Q: What is the target here, and which chains does the work start from?
Target sequence: MPKPELNPEIVEDVPWSETITDYDERHLIVYLRLLDAVAAGASDEAMSRIVLGIDPAREAERSRNALASHLRRARWMSDNGYRHLLTTGAH
Starting nanobody: QVQLVESGGGLVQAGGSLRLSCAASGLTFSILVVGWFRQAPGKEREFVAAIFRNGTTNYADSVKGRFTISRDNSKNTQYLQMNSLKPEDTAVYYCAALAVYEDEDPEYNVYWGQGTQVTVSS

Backbone model:
């Protein structure tokens, strides 16, 4: 199982699967921070700059696409993925 | 390191209620999901319920409508309210949590409590 990373590389389009991917496991903290930021009412600009490390003023299209795909995946993780990790870790 | 401590088990008559608690302790962790599993003698451990960081809940079909999982954000504690208990709910109930440490060298693990016995008599 890959180790989560504080500052993993951010792709523009998260690999989508109905199961947890190696990308997801490296990005567990990114998803956590995005979900927390949404709950706190953060702007899209703030989430991209602070959580994804993408400057929307310099890379507007990449920022928009990456944020949308990672937010969508983070919601799927919250609804599905984290339960799978809990179950798999159960002996 | 996360430690999970279950409490609230015991003996109850069929149709009764119990509330299980699972308190998490340890420094510098975030819980992504916490849940309950149960194991009756001679059976495999089975999923009961889970509550996610965003508040979403999930239940095994056998307990839907009877059990409710909730949490107290201020205490790192989650609860399983078990109503309309049946003899077939008799088992050791285990709390489990997926936790992440967000320090310079992050990692995640699944942690288990030692279990609490629930016995439902007819």
């Amino acid at each position: 199982m890959p180790k989560p990373e504080l500052n993993p590389e951010i792709v523009e389009d998260v690999p989508w699967s109905e199961t947890i991917t190696d990308y997801d496991e490296r990005h567990l903290i990114v998803y956590l921070r995005l979900l927390d930021a949404v709950a706190a009412g953060a702007s899209d600009e703030a989430m991209s700059r602070i959580v994804l490390g993408i400057d929307p003023a310099r890379e507007a299209e990449r920022s928009r696409n990456a944020l949308a795909s990672h937010l969508r995946r983070a919601r799927w993780m919250s609804d599905n993925g984290y339960r799978h990790l809990l179950t798999t870790g159960a002996h | 390191q996360v430690q999970l401590v279950e409490s609230g088990g015991g003996l109850v008559q069929a149709g009764g209620s119990l509330r299980l608690s699972c308190a998490a302790s340890g420094l510098t962790f975030s819980i992504l999901v916490v849940g309950w599993f149960r194991q009756a003698p001679g059976k495999e451990r089975e999923f009961v319920a889970a509550i996610f960081r965003n508040g979403t809940t999930n239940y095994a079909d056998s307990v839907k409508g009877r059990f409710t999982i909730s949490r107290d954000n201020s205490k790192n504690t989650q609860y399983l309210q078990m109503n309309s208990l049946k003899p077939e709910d008799t088992a050791v109930y285990y709390c489990a949590a997926l936790a992440v440490y967000e320090d310079e060298d992050p990692e995640y693990n699944v942690y288990w409590g030692q279990g609490t016995q629930v016995t439902v008599s007819s």

A: The target is a T6SS transcription factor RovC-like DNA-binding domain-containing protein from Alphaproteobacteria, and the sequence may be only one domain of it. The binder is a nanobody, numbered here sequentially along its chain rather than by an antibody scheme. Every structure and every binding outcome discussed here comes out of a model; none of it is measured.

Q: What does the binding site look like?

A: It is mostly helical. Target residues L28, I29, L32, L35, Y82, L85 and L86 form a greasy surface, and charged residues sit around it: E25, R33, D36, D79 and R83. The flexible ends join in, with M1 to L6 on one side and G89 to H91 on the other. In the starting model, binder F37, L98, V100 and Y108 cover greasy parts of the site, while binder R53, E102 and D105 pair with target D36, R33 and K3.

Q: The first mutation is E107Y, in CDR3. What does E107 do beforehand?

A: Very little: it grazes target K3 and P4. With tyrosine there, the design is predicted to bind better, so E107Y is carried forward. Y107 still only brushes P4, and the contact to K3 is gone. The contacts don't explain the gain.

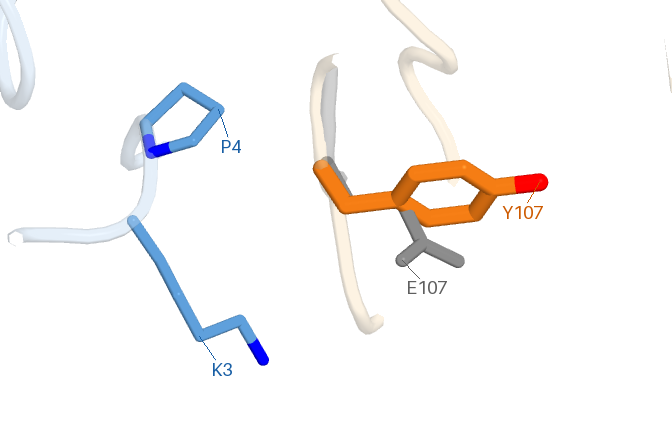
Close-up of E107Y, with the old side chain in gray, the new one in orange and target residues K3 and P4 in blue. Only one of the repeated predictions is pictured each time, with dashes for its possible hydrogen bonds; only those that persist from model to model count as bonds in the text.

Q: Next comes F52L/D103E/N109R, one mutation in CDR2 and two in CDR3. What is at stake?

A: Mainly F52, which lies against target S78 and R83. D103 grazes L6 and N109 grazes A90. Predicted affinity is essentially unchanged, and the best design so far stays as it is. L52 still covers S78 and now meets Y82, E103 keeps its light touch on L6, and R109 finds no steady partner. Leucine is smaller than phenylalanine but still greasy, which may be why little changes.

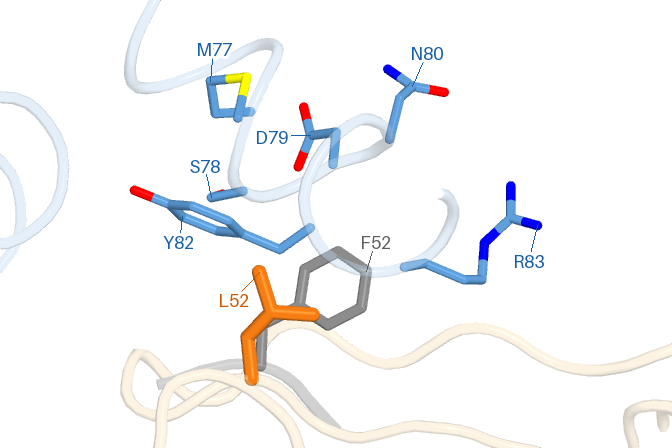
Close-up of F52L beside target residues M77, S78, D79, N80, Y82 and R83.

Q: What about G35L in CDR1?

A: G35 has no side chain to offer and only skims target L86. The leucine version is a poorer predicted binder and is not kept. L35 does gain contact with R83 and L86, but its neighbors pay: binder L32 loses target Y82, V33 loses L86 and F52 loses R83. A likely reading is that the larger side chain crowds residues that were already well placed.

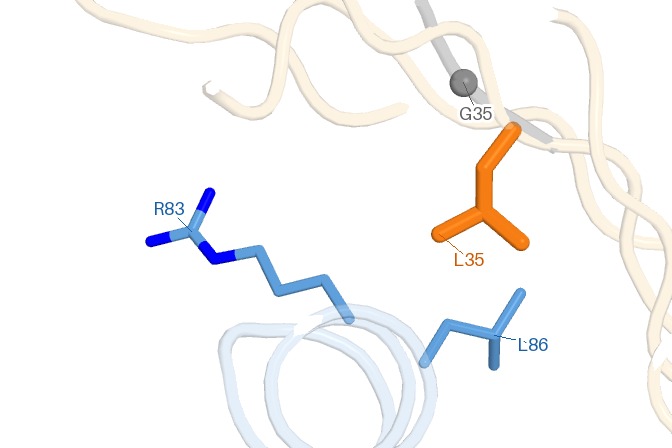
Close-up of G35L beside target residues R83 and L86.

Q: Then V100D/D103N/P106V, all in CDR3. What do the old residues touch?

A: V100 sits on target I29, P106 covers P4, E5, L6 and I29, and D103 grazes L6. The triple is much less likely to bind, by the model, and is dropped. None of the three new residues gets a dependable placement, so there are no new contacts to interpret. Putting a charge where valine met greasy I29 is a plausible part of the problem, but the three mutations can't be separated.

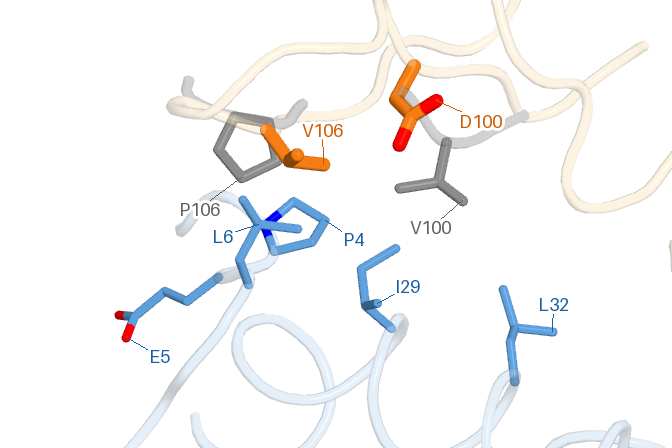
Close-up of P106V and V100D beside target residues P4, E5, L6, I29 and L32.

Q: The next round is a single mutation in CDR2, R53N. What is R53 doing?

A: It rests on target L32 and forms a salt bridge with D36. The change to asparagine is predicted to be damaging, and R53 stays. The model gives N53 no reliable position. Asparagine is shorter and uncharged, so it can't replace the salt bridge, which probably matters.

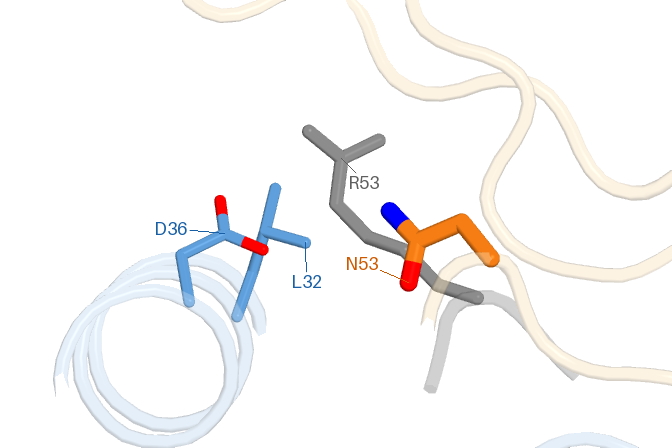
Close-up of R53N beside target residues L32 and D36.

Q: And R53S, at the same position?

A: The starting contacts are the same, L32 and D36. Predicted affinity is lower again, and the mutation is not kept. S53 only grazes both residues. Contacts are also lost nearby: binder L32 to target Y82, F52 to R83, and the hydrogen bond from N54 to S78. As with asparagine, the lost charge is the simplest explanation.

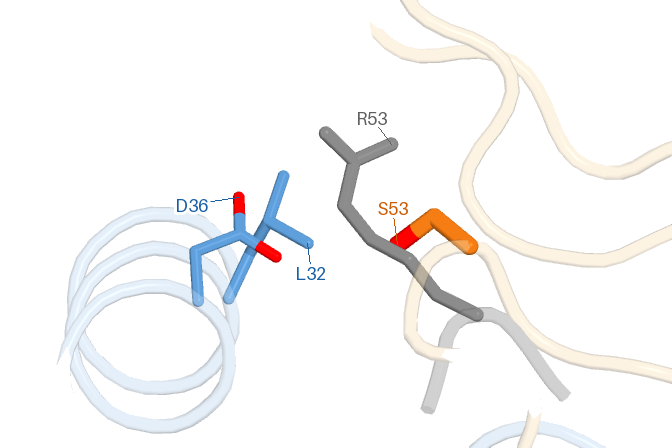
Close-up of R53S beside target residues L32 and D36.

Q: Now D103G/N109K/V110S, again in CDR3. What is there before?

A: V110 lies against target L86 and G89, while D103 and N109 have only passing contact with L6 and A90. This triple is a better predicted binder, and all three mutations join E107Y in the best design so far. S110 keeps L86 and G89 and adds hydrogen bonds to the backbone of L86, G89 and A90. K109 has no steady contact, G103 still grazes L6, binder L98 gains L86, and F52 loses R83. Serine's polar group suits exposed backbone, a likely contributor, though no round tests it alone.

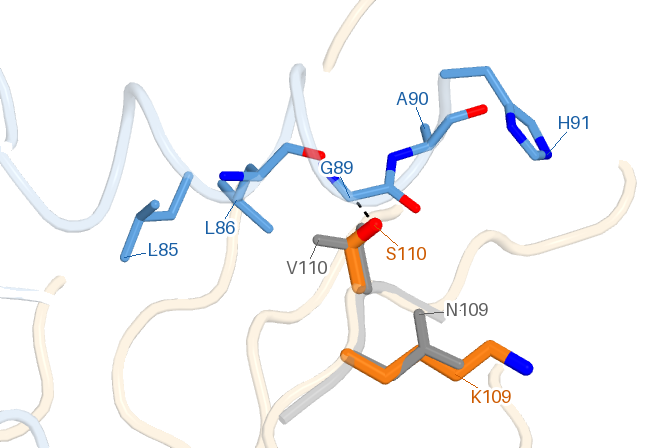
Close-up of V110S and N109K beside target residues L85, L86, G89, A90 and H91.

Q: On that new background comes L32A/R53S/T56Y, across CDR1 and CDR2. What do these residues hold?

A: Binder L32 covers target L32 and Y82, R53 has its salt bridge with D36, and T56 grazes S78 and D79. The triple is predicted to be tolerated, with no clear change, so the best design so far stands. A32 keeps only target L32, S53 just grazes D36, and Y56 finds no steady contact. Elsewhere, N54 hydrogen-bonds to the backbone of L35, K109 reaches A90 and W112 reaches L86, while V33 loses Y82. Those gains may offset the losses.

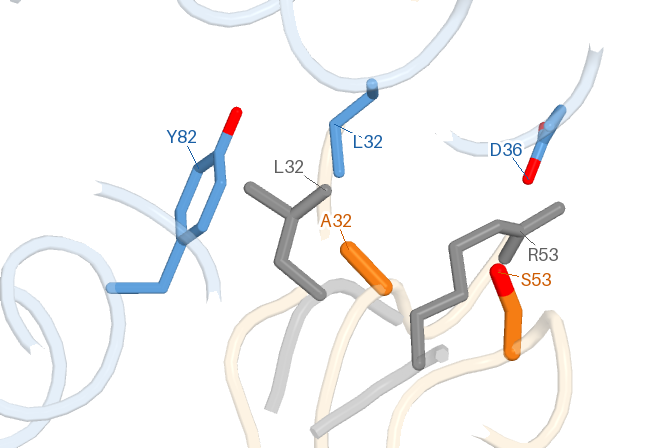
Close-up of L32A and R53S beside target residues L32, D36 and Y82.

Q: Next is N54D/N58D/P106Q, two mutations in CDR2 and one in CDR3. What do they replace?

A: N54 hydrogen-bonds to target S78, N58 grazes D79 and R83, and P106 covers P4, E5, L6 and I29. Predicted affinity is far lower, and nothing is kept. The model can't place any of the new residues with confidence. Two added negative charges near D79 could be unfavorable, and glutamine is more polar than proline, but the blame can't be divided.

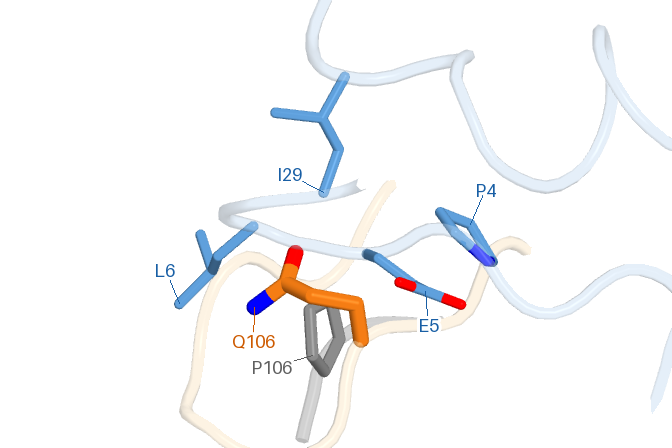
Close-up of P106Q beside target residues P4, E5, L6 and I29.

Q: R53S returns, this time alone on the newer background. Does R53 still do the same job?

A: Yes, it still rests on target L32 and bridges to D36. Here the serine is predicted to be strongly damaging, and arginine stays. S53 again only grazes the two residues, consistent with the cost of losing the charge. Why the same serine came out even alongside L32A and T56Y isn't clear from the contacts.

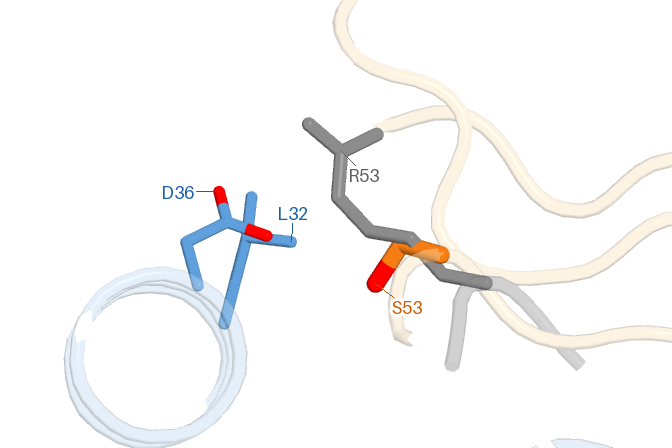
Close-up of R53S, on the newer background, beside target residues L32 and D36.

Q: What happens with A97V/G103S/Y108N in CDR3?

A: Y108 is the busy one, touching target P4, E25, L28 and L85 and hydrogen-bonding to E25. A97 grazes L86 and G103 grazes L6. The triple is a far poorer predicted binder and is rejected. None of the replacements is placed confidently. Asparagine lacks tyrosine's large aromatic ring, a likely loss on this greasy surface, although the other two mutations may contribute.

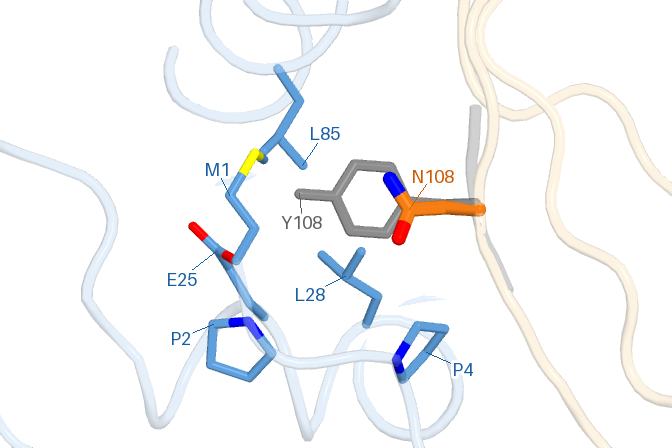
Close-up of Y108N beside target residues M1, P2, P4, E25, L28 and L85.

Q: And T56I, alone in CDR2?

A: T56 has light contact with target S78 and D79. With isoleucine the design is predicted to bind worse, so threonine remains. I56 grazes the same two residues, and R53 even gains some packing against D36. Isoleucine gives up threonine's polar group beside two polar residues, which may explain the drop.

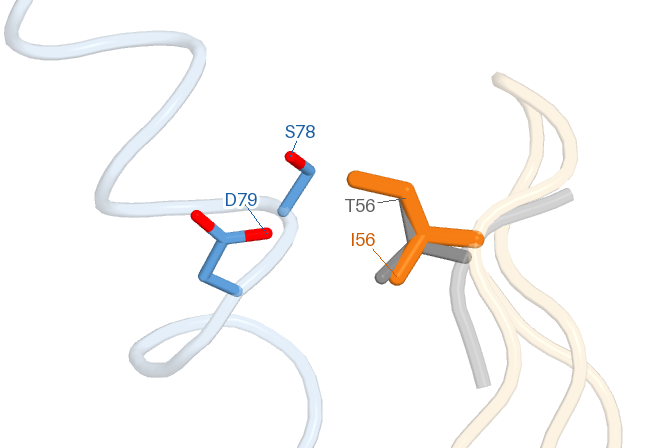
Close-up of T56I beside target residues S78 and D79.

Q: One position along, what does T57I do?

A: T57 has no steady contact with the target. The mutation is predicted to be advantageous, and I57 enters the best design so far. Isoleucine doesn't touch the target either, so the contacts offer no reason for the gain.

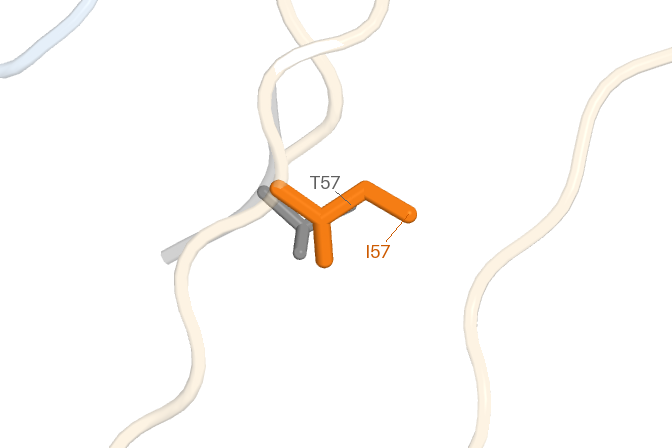
Close-up of T57I, with no target residue near enough to be drawn.

Q: L32A/R53S/T56Y now comes back, with I57 in place. What is being given up?

A: The same contacts as before: binder L32 on target L32 and Y82, R53 with D36, and T56 brushing S78 and D79. This time the triple is much less likely to bind, by the model, and is not kept. A32 keeps only target L32, S53 and Y56 make glancing contacts, and V33 loses Y82, while V100 gains target L32. The lost salt bridge fits the drop, but not the earlier even result, so the background seems to matter.

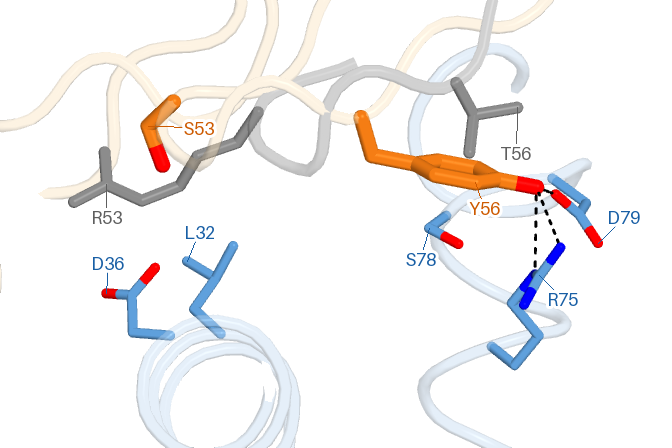
Close-up of T56Y and R53S beside target residues L32, D36, R75, S78 and D79.

Q: R53K keeps the positive charge. Is that enough?

A: R53 still contacts target L32 and bridges to D36. Predicted affinity is lower with lysine, and arginine stays. K53 keeps its contact with L32, but the salt bridge is absent from the model. Charge alone seems not to be enough here; the side chain must also reach D36 in the right way.

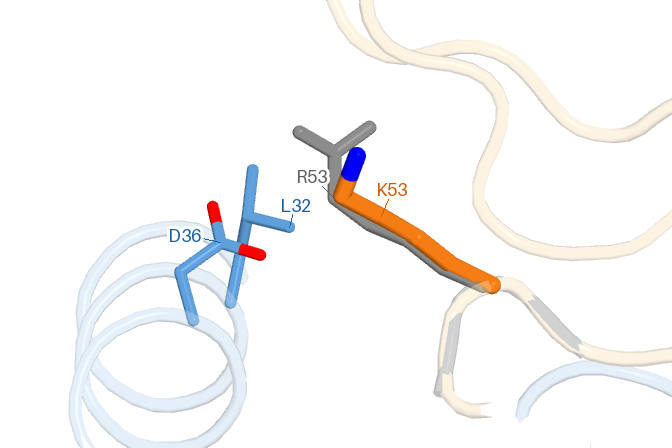
Close-up of R53K beside target residues L32 and D36.

Q: And T56R/P106M/Y108L, spanning CDR2 and CDR3?

A: T56 grazes target S78 and D79, P106 covers P4, L6 and I29, and Y108 touches P4, E25, L28, L85 and H91 with a hydrogen bond to E25. The triple is predicted to be severely damaging and is dropped. No new residue has a trustworthy placement. Leucine is greasy but has neither an aromatic ring nor a polar group to replace the bond to E25, a likely part of the loss.

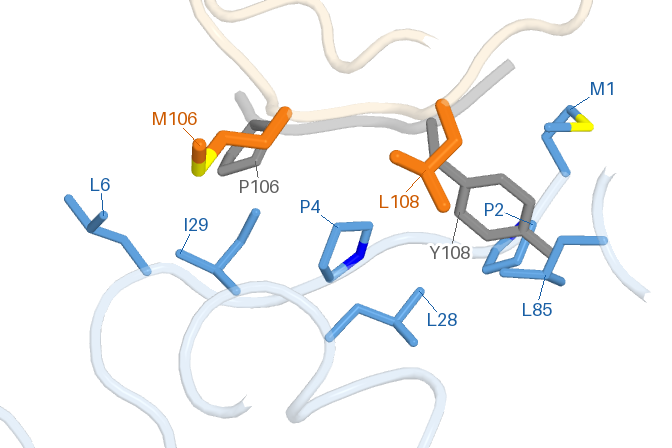
Close-up of Y108L and P106M beside target residues M1, P2, P4, L6, L28, I29 and L85.

Q: Which design stands at the end?

A: The one carrying T57I, D103G, E107Y, N109K and V110S. It is a far better predicted binder than the start, and the model is moderately confident in its interface.
Final nanobody: QVQLVESGGGLVQAGGSLRLSCAASGLTFSILVVGWFRQAPGKEREFVAAIFRNGTINYADSVKGRFTISRDNSKNTQYLQMNSLKPEDTAVYYCAALAVYEGEDPYYKSYWGQGTQVTVSS

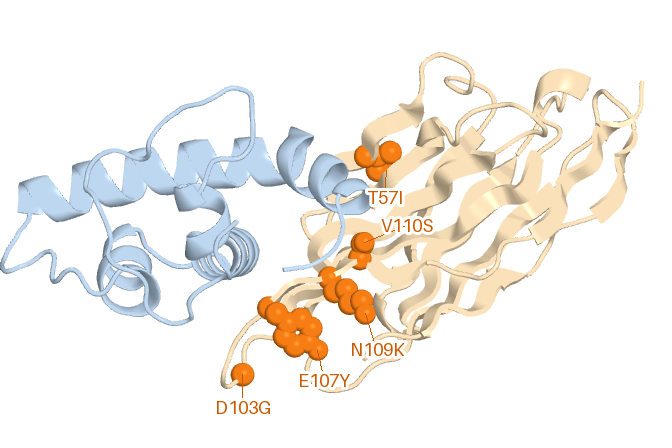
The whole final complex, target in pale blue and binder in pale orange, with the side chains that differ from the start as orange spheres.

Q: So what does this target want from a binder?

A: The predictions favor a greasy, partly aromatic center with a few well-matched polar contacts. Position 53 wants arginine, which meets target L32 and pairs with D36: asparagine, serine and lysine each do worse alone, and only one serine combination breaks even. Position 108 favors tyrosine, covering P4, L28 and L85 while bonding to E25, and position 106 favors proline against P4, L6 and I29. Their replacements all fare badly, but always in company, so those two lessons are less certain.

Position 100 probably wants a greasy side chain on I29, and an acid there is best avoided. Position 110 seems to suit a small polar residue that can bond to the backbone near L86, though serine arrived with two other mutations. Position 35 should stay small, and 56 is better as threonine than isoleucine. Tyrosine at 107 and isoleucine at 57 are each favored alone, for reasons the contacts don't show. Binder L98, beside Y82, L85 and L86, and E102, paired with R33, also carry the modelled interface; neither is varied, so keeping them is the cautious choice.